# Editing an antibody against a DUF2642 protein

The target is a DUF2642 domain-containing protein from Aneurinibacillus sp. Ricciae_BoGa-3, and the sequence used may be just one domain of it. The site is a largely hydrophobic surface of strands and loops, and the binder is an antibody Fv.

Target sequence: MYYPMFFYASPVSNQVGYAREQTPKTPFMDHLTTQIGNVIFVATPIGVIKGTLEAIFSDSILVKSNAAPYHIRLEQIIYFTY

Starting design: VH: QVQLQESGPGLVKPSETLSLTCTVSGGVKISSLLGLGWIRQPPGKGLEWIGSIVLNEYTVYNPSLKSRVTISVDTSKNQFSLKMNSMTAADTAVYYCARLLFDEPTDDNPIGTLYFDYWGQGTLVTVSS VL: QSALTQPPSVSGAPGQRVAISCTGSSANIGAGADVHWYQQLPRTAPKLLIYGRTKRPSGVPDRFSGSQSGTSASLVITGLQPEDEADYFCQSVDFSLAAAVFGTGTKVTVL

The two are predicted to dock like this:
Amino acid sequence: MYYPMFFYASPVSNQVGYAREQTPKTPFMDHLTTQIGNVIFVATPIGVIKGTLEAIFSDSILVKSNAAPYHIRLEQIIYFTY
Amino acid sequence: QVQLQESGPGLVKPSETLSLTCTVSGGVKISSLLGLGWIRQPPGKGLEWIGSIVLNEYTVYNPSLKSRVTISVDTSKNQFSLKMNSMTAADTAVYYCARLLFDEPTDDNPIGTLYFDYWGQGTLVTVSS
Amino acid sequence: QSALTQPPSVSGAPGQRVAISCTGSSANIGAGADVHWYQQLPRTAPKLLIYGRTKRPSGVPDRFSGSQSGTSASLVITGLQPEDEADYFCQSVDFSLAAAVFGTGTKVTVL
């Protein structure tokens, strides 16, 4: 089982990014939640984004790098590393 | 060193489905590659990305072609394939397969985007009645 | 999906400097997407020339250089050689399309 390599779409409604807000959990979302506030690498089919994981929403994540925000839809995430 | 070779029919009739295969060789297993892409070039014109597959599973397609394109991998044959339905004269082109990599992101350049570091020789596909 | 525009042609004499622009938008280069460059000699497949804005793969001479700023990128060839006569394409990604995009292409002619 490859914990950082899981991909899902979240069924929950959009929420403003709370550091501790919890959606219905899968192993991937549980692992991703542990990285809030940390620098991560997020792989998508068109590239890799490096930044601080600021928030997790129902269908996306917010990653900031040099104050630039990147909203990444969960369905576009292949894997993340740290 | 990876080797990529396109193969398939050189002539396709209008409305038919194109099937192309890219064979990976040179002592390299297709399962060890990050990704592969299909790119085409109409004679005398520019390059058009068709689509890519990452980790033998995650496909992404050019939105203008998505409705008629399927990309797949057969790891047992070490092959990467393209199917494109409903061919027209506008689809006449040289078709390339290429190895896909992501550039490494840094603090200054936080997005490492895909690029194609090794290309097959290409195969001409003509759509003619 | 020609999100990236290049001049159709540029020319120079041997030893001269030529520059090729690649103009994008806020949806691609302006959003921080790297630009890569390919050289295509007549009747051959494209070959990677520059990646990650400025990096040269092994075997590419240092007279080829890339840069990127704002919504645009540039490929510069100094000390132009006859063998540099080719087509040159920039390539990036467009975040609004979630797609790879190639520039329109530039023919370099050595006089």
């Amino acid at each position: 089982m490859y914990y950082p390599m899981f991909f899902y779409a979240s069924p929950v409604s959009n929420q403003v990014g709370y550091a501790r807000e919890q959606t219905p959990k899968t192993p991937f979302m549980d692992h991703l939640t542990t990285q809030i506030g940390n620098v991560i690498f997020v792989a998508t089919p068109i590239g890799v984004i490096k930044g601080t994981l600021e928030a997790i929403f129902s269908d996306s994540i917010l990653v900031k790098s040099n104050a630039a925000p990147y909203h990444i839809r969960l369905e576009q995430i292949i894997y993340f590393t740290y | 060193q990876v080797q990529l070779q396109e193969s398939g029919p050189g002539l396709v009739k209008p409305s038919e489905t194109l099937s192309l295969t890219c064979t990976v060789s040179g002592g390299v297993k297709i399962s060890s590659l990050l990704g592969l892409g299909w790119i085409r070039q109409p004679p005398g014109k520019g390059l058009e990305w068709i689509g890519s597959i990452v980790l033998n599973e995650y496909t992404v397609y050019n939105p203008s072609l998505k409705s008629r394109v399927t990309i797949s991998v057969d790891t047992s044959k070490n092959q990467f394939s393209l199917k494109m339905n409903s061919m027209t004269a506008a689809d006449t082109a040289v078709y390339y397969c290429a190895r896909l990599l992501f550039d490494e992101p840094t603090d200054d350049n936080p997005i490492g985007t895909l690029y194609f570091d090794y290309w097959g020789q290409g195969t001409l596909v003509t759509v003619s009645s | 999906q020609s999100a990236l525009t290049q001049p159709p042609s540029v020319s120079g004499a041997p030893g001269q400097r030529v520059a090729i622009s690649c103009t994008g938008s806020s949806a691609n280069i302006g959003a921080g997407a790297d630009v890569h460059w390919y050289q295509q000699l007549p009747r051959t497949a494209p070959k990677l020339l520059i990646y990650g804005r400025t990096k040269r793969p092994s075997g590419v001479p240092d007279r080829f250089s890339g840069s990127q700023s704002g919504t645009s990128a540039s490929l510069v060839i100094t000390g132009l050689q006859p063998e540099d006569e080719a087509d040159y394409f920039c390539q990036s990604v467009d975040f609004s399309l979630a797609a790879a995009v190639f520039g329109t292409g530039t023919k370099v002619t050595v006089l």

Numbering is sequential along each chain. Binder residues are marked VH or VL, and unmarked residues belong to the target. At the site, a loop carrying Pro45 and Ile46 leads into a strand running from Gly47 to Lys50, with Tyr70, Gln76, Ile78 and Tyr79 among the other surface residues.

All structures and binding effects here are model predictions, so experiments might show something different. Each step edits the running best, initially the starting design, and is compared with it.

## Step 1: VH D107G and VL V93I

Q: What happens with VH D107G in CDR-H3 and VL V93I in CDR-L3?

A: Predicted affinity decreases, and the edits are dropped. VH Asp107 forms a salt bridge with Lys50 and a backbone hydrogen bond to Asn66, whereas glycine keeps only the latter. VL Ile93 rests against Ile46 as the valine does. The missing charge pair is the likelier cause, though neither edit is tested alone.

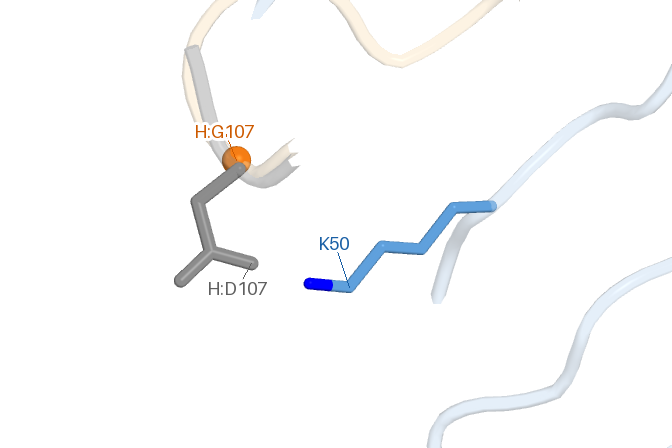
VH D107G beside Lys50, with the old side chain gray, the new one orange and target residues blue. In every panel, a dashed line is a polar contact in that particular model; the description keeps to bonds found in a majority of the models.

## Step 2: VH Y58I, P110R and I111L

Q: How does the design fare with VH Y58I in CDR-H2, plus VH P110R and I111L in CDR-H3?

A: There is a large decrease in predicted affinity. VH Pro110 lies against Ser65 and bonds backbone to backbone with Lys50, but arginine only grazes that lysine, perhaps deterred by its like charge. VH Leu111 keeps Ile49 and trades Tyr70 for Gly47 and Val48, while VH Ile58 stays on Ile78. The pose moves, breaking the salt bridge and parting VH Leu55 from Tyr79. The starting design stays.

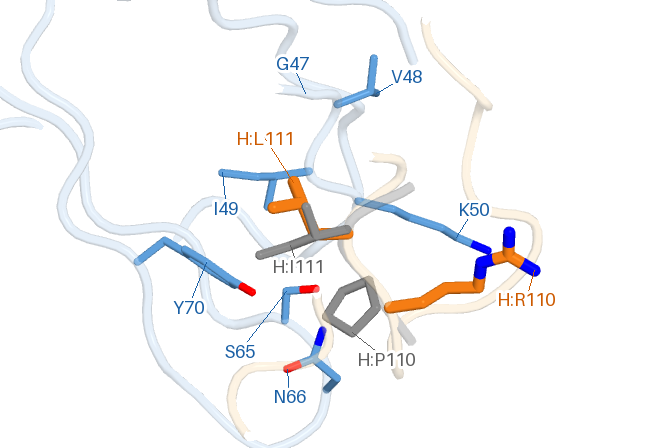
VH I111L and P110R with Gly47 through Lys50, Ser65 and Tyr70.

## Step 3: VH F102N, P105T and T113Y

Q: What do VH F102N, P105T and T113Y, all in CDR-H3, do together?

A: Predicted affinity decreases sharply, so none is kept. Beforehand, VH Phe102 covers Pro45 through Val48, VH Pro105 sits against Phe41, Val48 and Lys50, and VH Thr113 brushes Ile46 and Gly47. The variant cannot be placed reliably, leaving its contacts unknown. Putting small polar side chains on a greasy surface may be part of the cost.

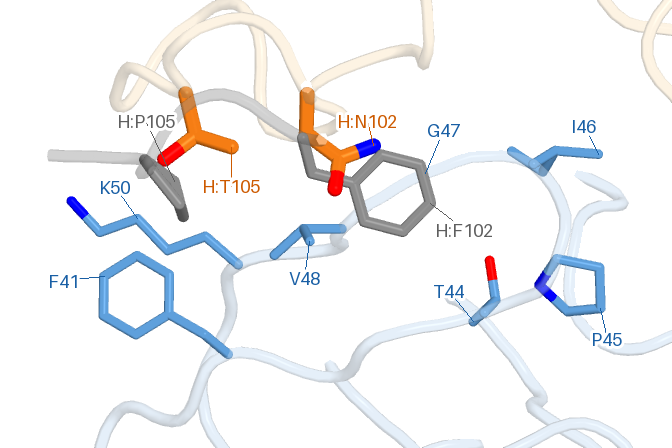
VH F102N and P105T with Phe41, Thr44 through Val48, and Lys50.

## Step 4: VH F102D, VH P105V and VL F95M

Q: What about VH F102D and P105V, combined with VL F95M in CDR-L3?

A: This set is also discarded, with a steep decrease in predicted affinity and no dependable pose. Aspartate puts a negative charge where a ring covered the Pro45 to Val48 stretch, and valine lacks proline's backbone constraint. VL Phe95, a partner of Ile46, gives way to flexible methionine. Any of these could contribute.

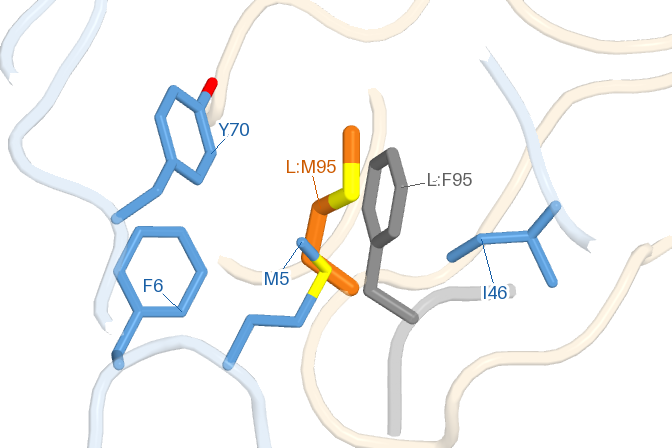
VL F95M with Met5, Phe6, Ile46 and Tyr70.

## Step 5: VH L55I, P110M and T113R

Q: Where does VH L55I in CDR-H2 lead when joined by VH P110M and T113R?

A: It leads to a large decrease in predicted affinity, and the running best is unchanged. The original residues touch Tyr79 (VH Leu55), Lys50 and Ser65 (VH Pro110) and, faintly, Ile46 and Gly47 (VH Thr113). The variant's position is too uncertain to read. Losing proline may loosen CDR-H3, and arginine may fit poorly beside Ile46.

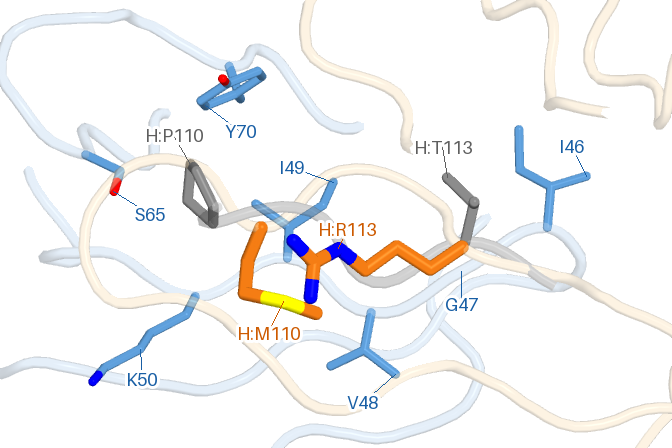
VH P110M and T113R, laid onto the earlier pose, with Ile46 through Lys50, Ser65 and Tyr70.

## Step 6: VH Y58V and G112H

Q: What is the effect of VH Y58V with VH G112H in CDR-H3?

A: Predicted affinity decreases, and both are set aside. VH Tyr58 leans on Ile78, while the shorter valine meets Pro45 instead. VH His112 preserves glycine's backbone hydrogen bond with Val48 but adds no contact. The cost could come from leaving Ile78 or from fitting a side chain where the backbones run close.

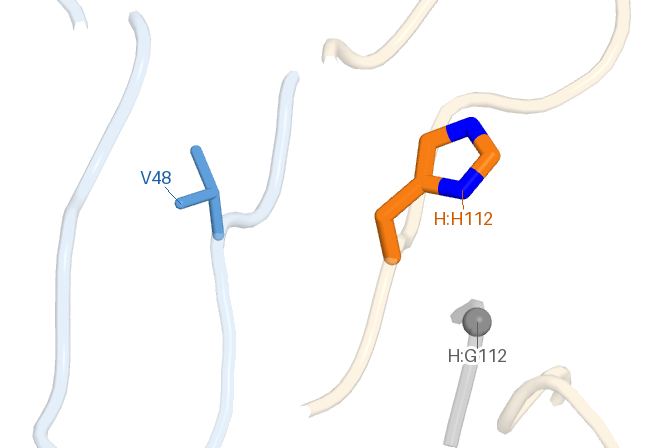
VH G112H beside Val48.

## Step 7: VH P105T, VH L114F and VL F95Y

Q: How do VH P105T and L114F in CDR-H3 combine with VL F95Y?

A: The design suffers a large decrease in predicted affinity and is not kept. VH Leu114 and VL Phe95 both contact Ile46, the leucine also through a backbone hydrogen bond. Enlarging both may crowd it, while threonine removes the proline ring from Phe41 and Val48. No trustworthy pose emerges to settle the matter.

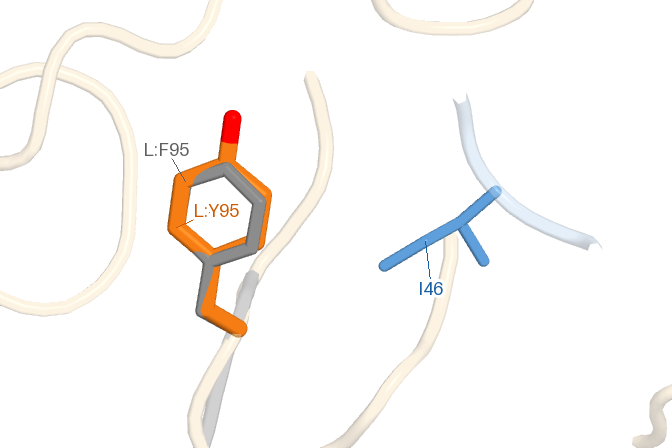
VL F95Y, laid onto the earlier pose, beside Ile46.

## Step 8: VH D107S and L114K

Q: What follows from VH D107S and L114K?

A: Predicted affinity decreases, leaving the starting design in place. VH Ser107 makes a hydrogen bond to Lys50 in place of the salt bridge, and the Asn66 bond goes. VH Lys114 retains both of leucine's interactions with Ile46, but brings a charge to a nonpolar spot. As in step 1, the result is consistent with Lys50 preferring an acidic partner.

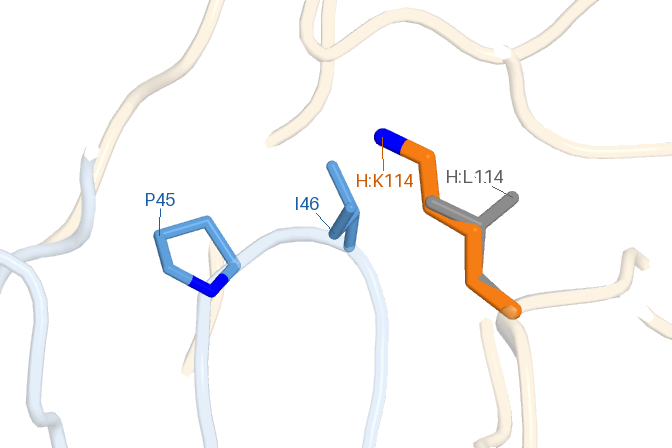
VH L114K with Pro45 and Ile46.

## Step 9: VH I111V and VL A98F

Q: What comes of VH I111V with VL A98F in CDR-L3?

A: Predicted affinity increases, and this becomes the running best. VL Ala98 hardly reaches Ile46, whereas phenylalanine spreads across Thr44, Pro45, Ile46 and Gln76. The smaller VH Val111 keeps Ile49 and Tyr70. The pose adjusts, and VL Ala31 gains a backbone hydrogen bond to Tyr70. Wider coverage and the new seating may both help.

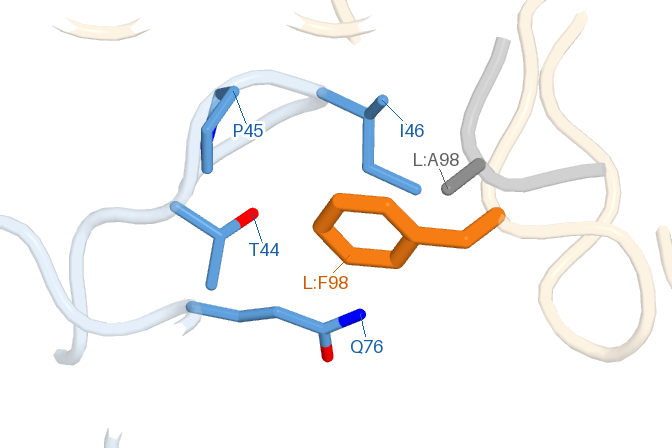
VL A98F with Thr44, Pro45, Ile46 and Gln76.

## Step 10: VH T106L and VL G32A

Q: What happens with VH T106L in CDR-H3 and VL G32A in CDR-L1?

A: Predicted affinity is essentially unchanged, and neither is carried forward. Both positions stay peripheral: VH residue 106 skims Lys50 either way, and VL Ala32 adds a faint touch of Ala67 to that of Tyr70. Elsewhere, VH Leu55 meets Phe7 and VH Glu57 forms a salt bridge with Arg20, without evident benefit.

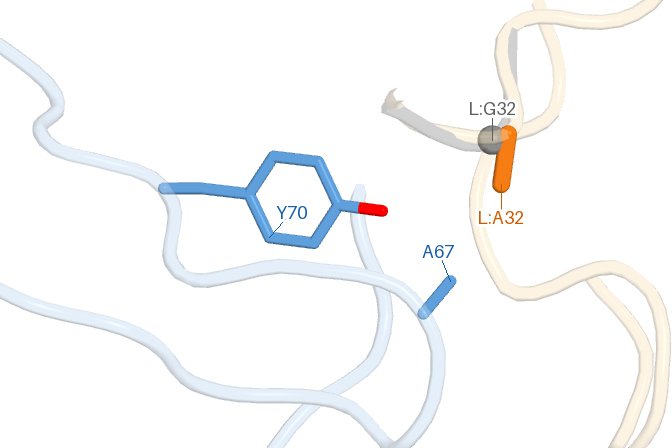
VL G32A with Ala67 and Tyr70.

## Step 11: VH L114Y and VL F98L

Q: How does the design respond to VH L114Y and VL F98L?

A: Predicted affinity decreases greatly, so the step 9 design stands. VH Tyr114 contacts Pro45 and Ile46 but lacks leucine's backbone bond. VL Leu98 only grazes Ile46 and Gln76, where phenylalanine lay broadly. The pose changes, and VH Phe102 leaves Pro45 and Ile46. Together with step 7, this suggests that an aromatic ring fits poorly at VH position 114.

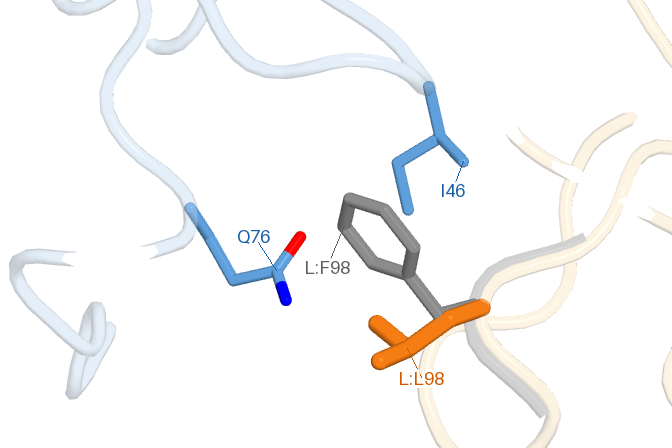
VL F98L with Ile46 and Gln76.

## Step 12: VH P105N and L114K

Q: What results from pairing VH P105N with VH L114K?

A: A decrease in predicted affinity follows, and the pair is dropped. VH Asn105 keeps proline's contacts with Phe41, Val48 and Lys50 and adds a hydrogen bond to the Val48 backbone. VH Lys114 holds Ile46 as leucine does, and VL Phe95 gains Ile49. These contacts do not explain the loss. Reduced loop rigidity or burial of polar groups might.

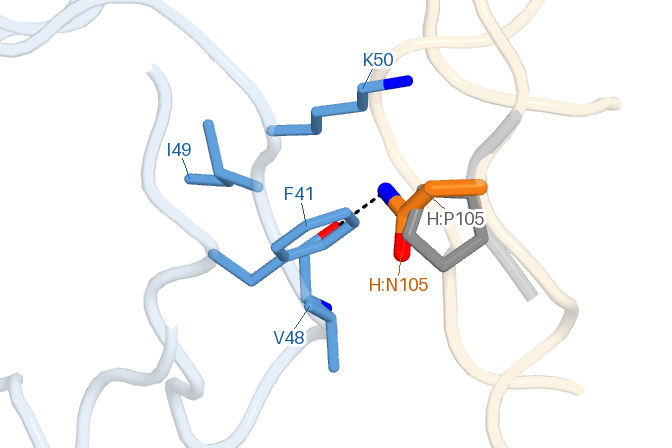
VH P105N with Phe41, Val48, Ile49 and Lys50.

## Step 13: VH P110T, VL A31F and VL A99W

Q: What do VH P110T, VL A31F in CDR-L1 and VL A99W in CDR-L3 bring?

A: Predicted affinity decreases, and all are discarded. VH Thr110 keeps the Lys50 backbone bond and adds a hydrogen bond to Ser65, but loses proline's contact with Ala67. VL Phe31 keeps its bond to Tyr70 and now rests on that residue and Ala68. VL Trp99, like alanine, scarcely meets Ile46. Proline's shaping of the loop may matter more than the added contacts.

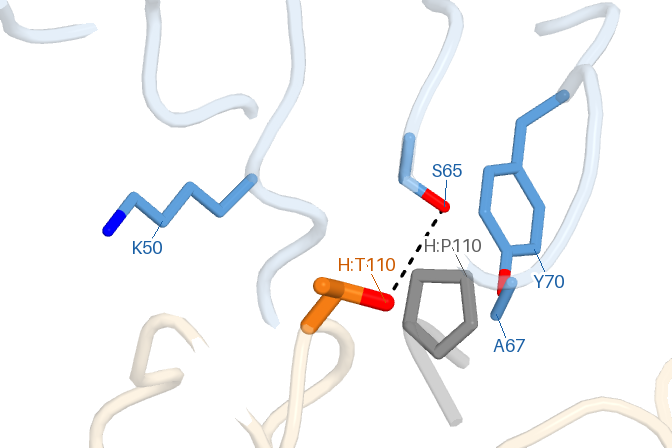
VH P110T with Lys50, Ser65, Ala67 and Tyr70.

## Step 14: VH G112M and VL D94G

Q: What is the outcome of VH G112M with VL D94G in CDR-L3?

A: The running best holds, as predicted affinity decreases. VH Met112 retains the Val48 backbone bond and, like histidine earlier, gains nothing. VL residue 94 remains at the fringe of Ile46, but neighboring VL Phe95 loses its contact there. Glycine may make CDR-L3 too flexible to hold that ring in place.

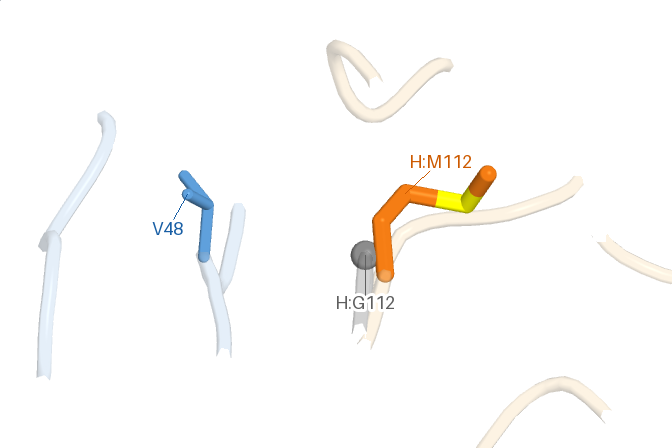
VH G112M beside Val48.

## Step 15: VL F98N and A99S

Q: How do VL F98N and A99S affect the design?

A: Predicted affinity stays about level, and the edits are not adopted. In a shifted pose, VL Asn98 exchanges the ring's broad contact for a hydrogen bond to Gln76. VL Ser99 is as marginal to Ile46 as alanine. An amide pairing apparently can stand in for the ring here, which cautions against crediting step 9 to hydrophobic coverage alone.

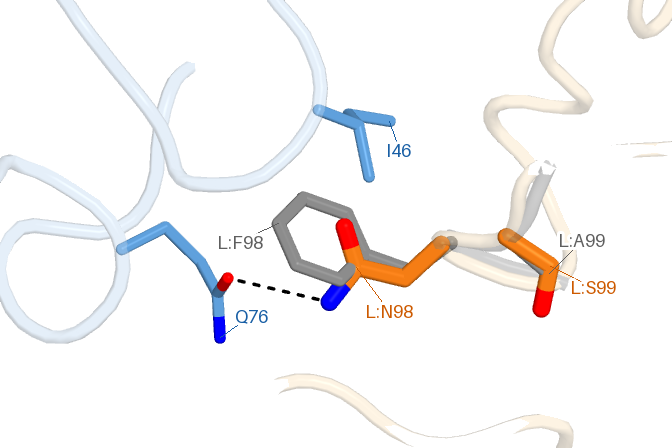
VL F98N and A99S with Ile46 and Gln76.

## Step 16: VH F102R and L114P

Q: What happens when VH F102R is combined with VH L114P?

A: Predicted affinity increases, making this the running best. VH Arg102 gives up much of phenylalanine's coverage but stays on Val48 and forms a hydrogen bond to Tyr79. Unlike asparagine or aspartate, it has a long nonpolar stem beneath its polar tip. VH Pro114, which has no backbone NH, loses the bond to Ile46 yet still nestles against it, and VL Phe95 gains Ile49. A stiffer loop may contribute, but the two edits cannot be separated.

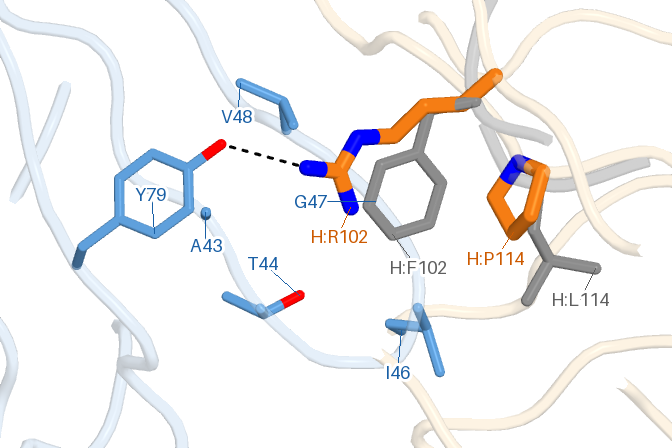
VH F102R and L114P with Ile46, Gly47, Val48 and Tyr79.

## Step 17: VH N56Q, VH D103T and VL A100T

Q: What about VH N56Q in CDR-H2, VH D103T in CDR-H3 and VL A100T in CDR-L3?

A: The edits are kept, because predicted affinity increases. Neither VH position has a lasting target contact before or after, and VL Thr100 gains only a glancing one with Ile46. VH Arg102 even loses its bond to Tyr79, so that bond appears dispensable. The contacts leave the gain unexplained.

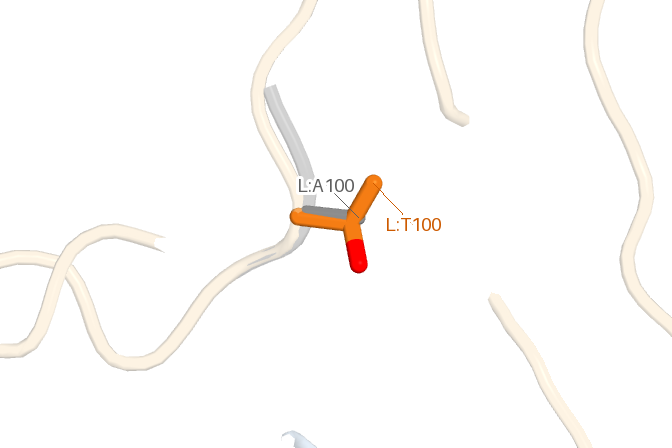
Close-up of VL A100T, with no target residue near enough to be drawn.

## The resulting design

The step 17 design is the best overall, with a confidently modelled interface and a large increase in predicted affinity over the start. It carries VH N56Q, F102R, D103T, I111V and L114P, plus VL A98F and A100T.

Final design: VH: QVQLQESGPGLVKPSETLSLTCTVSGGVKISSLLGLGWIRQPPGKGLEWIGSIVLQEYTVYNPSLKSRVTISVDTSKNQFSLKMNSMTAADTAVYYCARLLRTEPTDDNPVGTPYFDYWGQGTLVTVSS VL: QSALTQPPSVSGAPGQRVAISCTGSSANIGAGADVHWYQQLPRTAPKLLIYGRTKRPSGVPDRFSGSQSGTSASLVITGLQPEDEADYFCQSVDFSLFATVFGTGTKVTVL

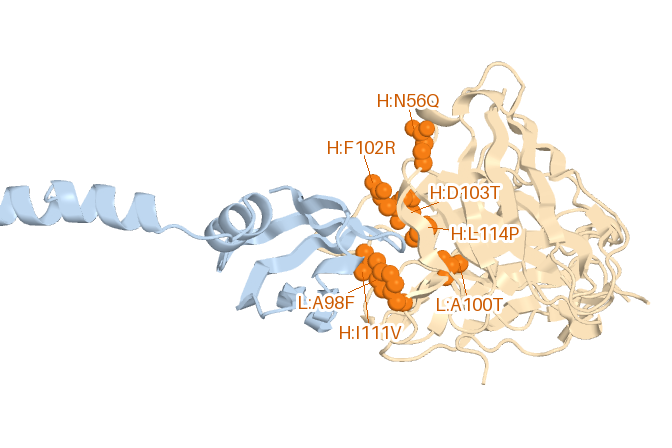
The whole final complex, with the target pale blue, the binder pale orange and side chains that differ from the start as orange spheres.

## What this target wants from a binder

The predictions favor a CDR-H3 that follows the target's strand, with backbone bonds from VH Gly112 to Val48 and VH Pro110 to Lys50. They also favor an acidic VH residue 107 facing Lys50, proline at VH positions 105 and 110, and a compact hydrophobic VH residue 111 against Tyr70.

Ile46 is the hub, surrounded by nonpolar VH Val60, VH Pro114, VL Val93, VL Phe95 and VL Phe98, though asparagine facing Gln76 appears to serve at VL position 98 too. VH position 102 suits a large side chain, phenylalanine or arginine, that covers Val48. At the edges, VH Val54 and VH Tyr58 cover Ile78, and the VL Ala31 backbone bonds to Tyr70.

The predictions discourage small polar residues at VH position 102, aromatics or lysine at VH position 114, bulk at VH position 112, and removal of the original CDR-H3 prolines or the salt bridge. All of these were tried alongside other edits, so they are tendencies, and extra contacts alone do not guarantee higher predicted affinity.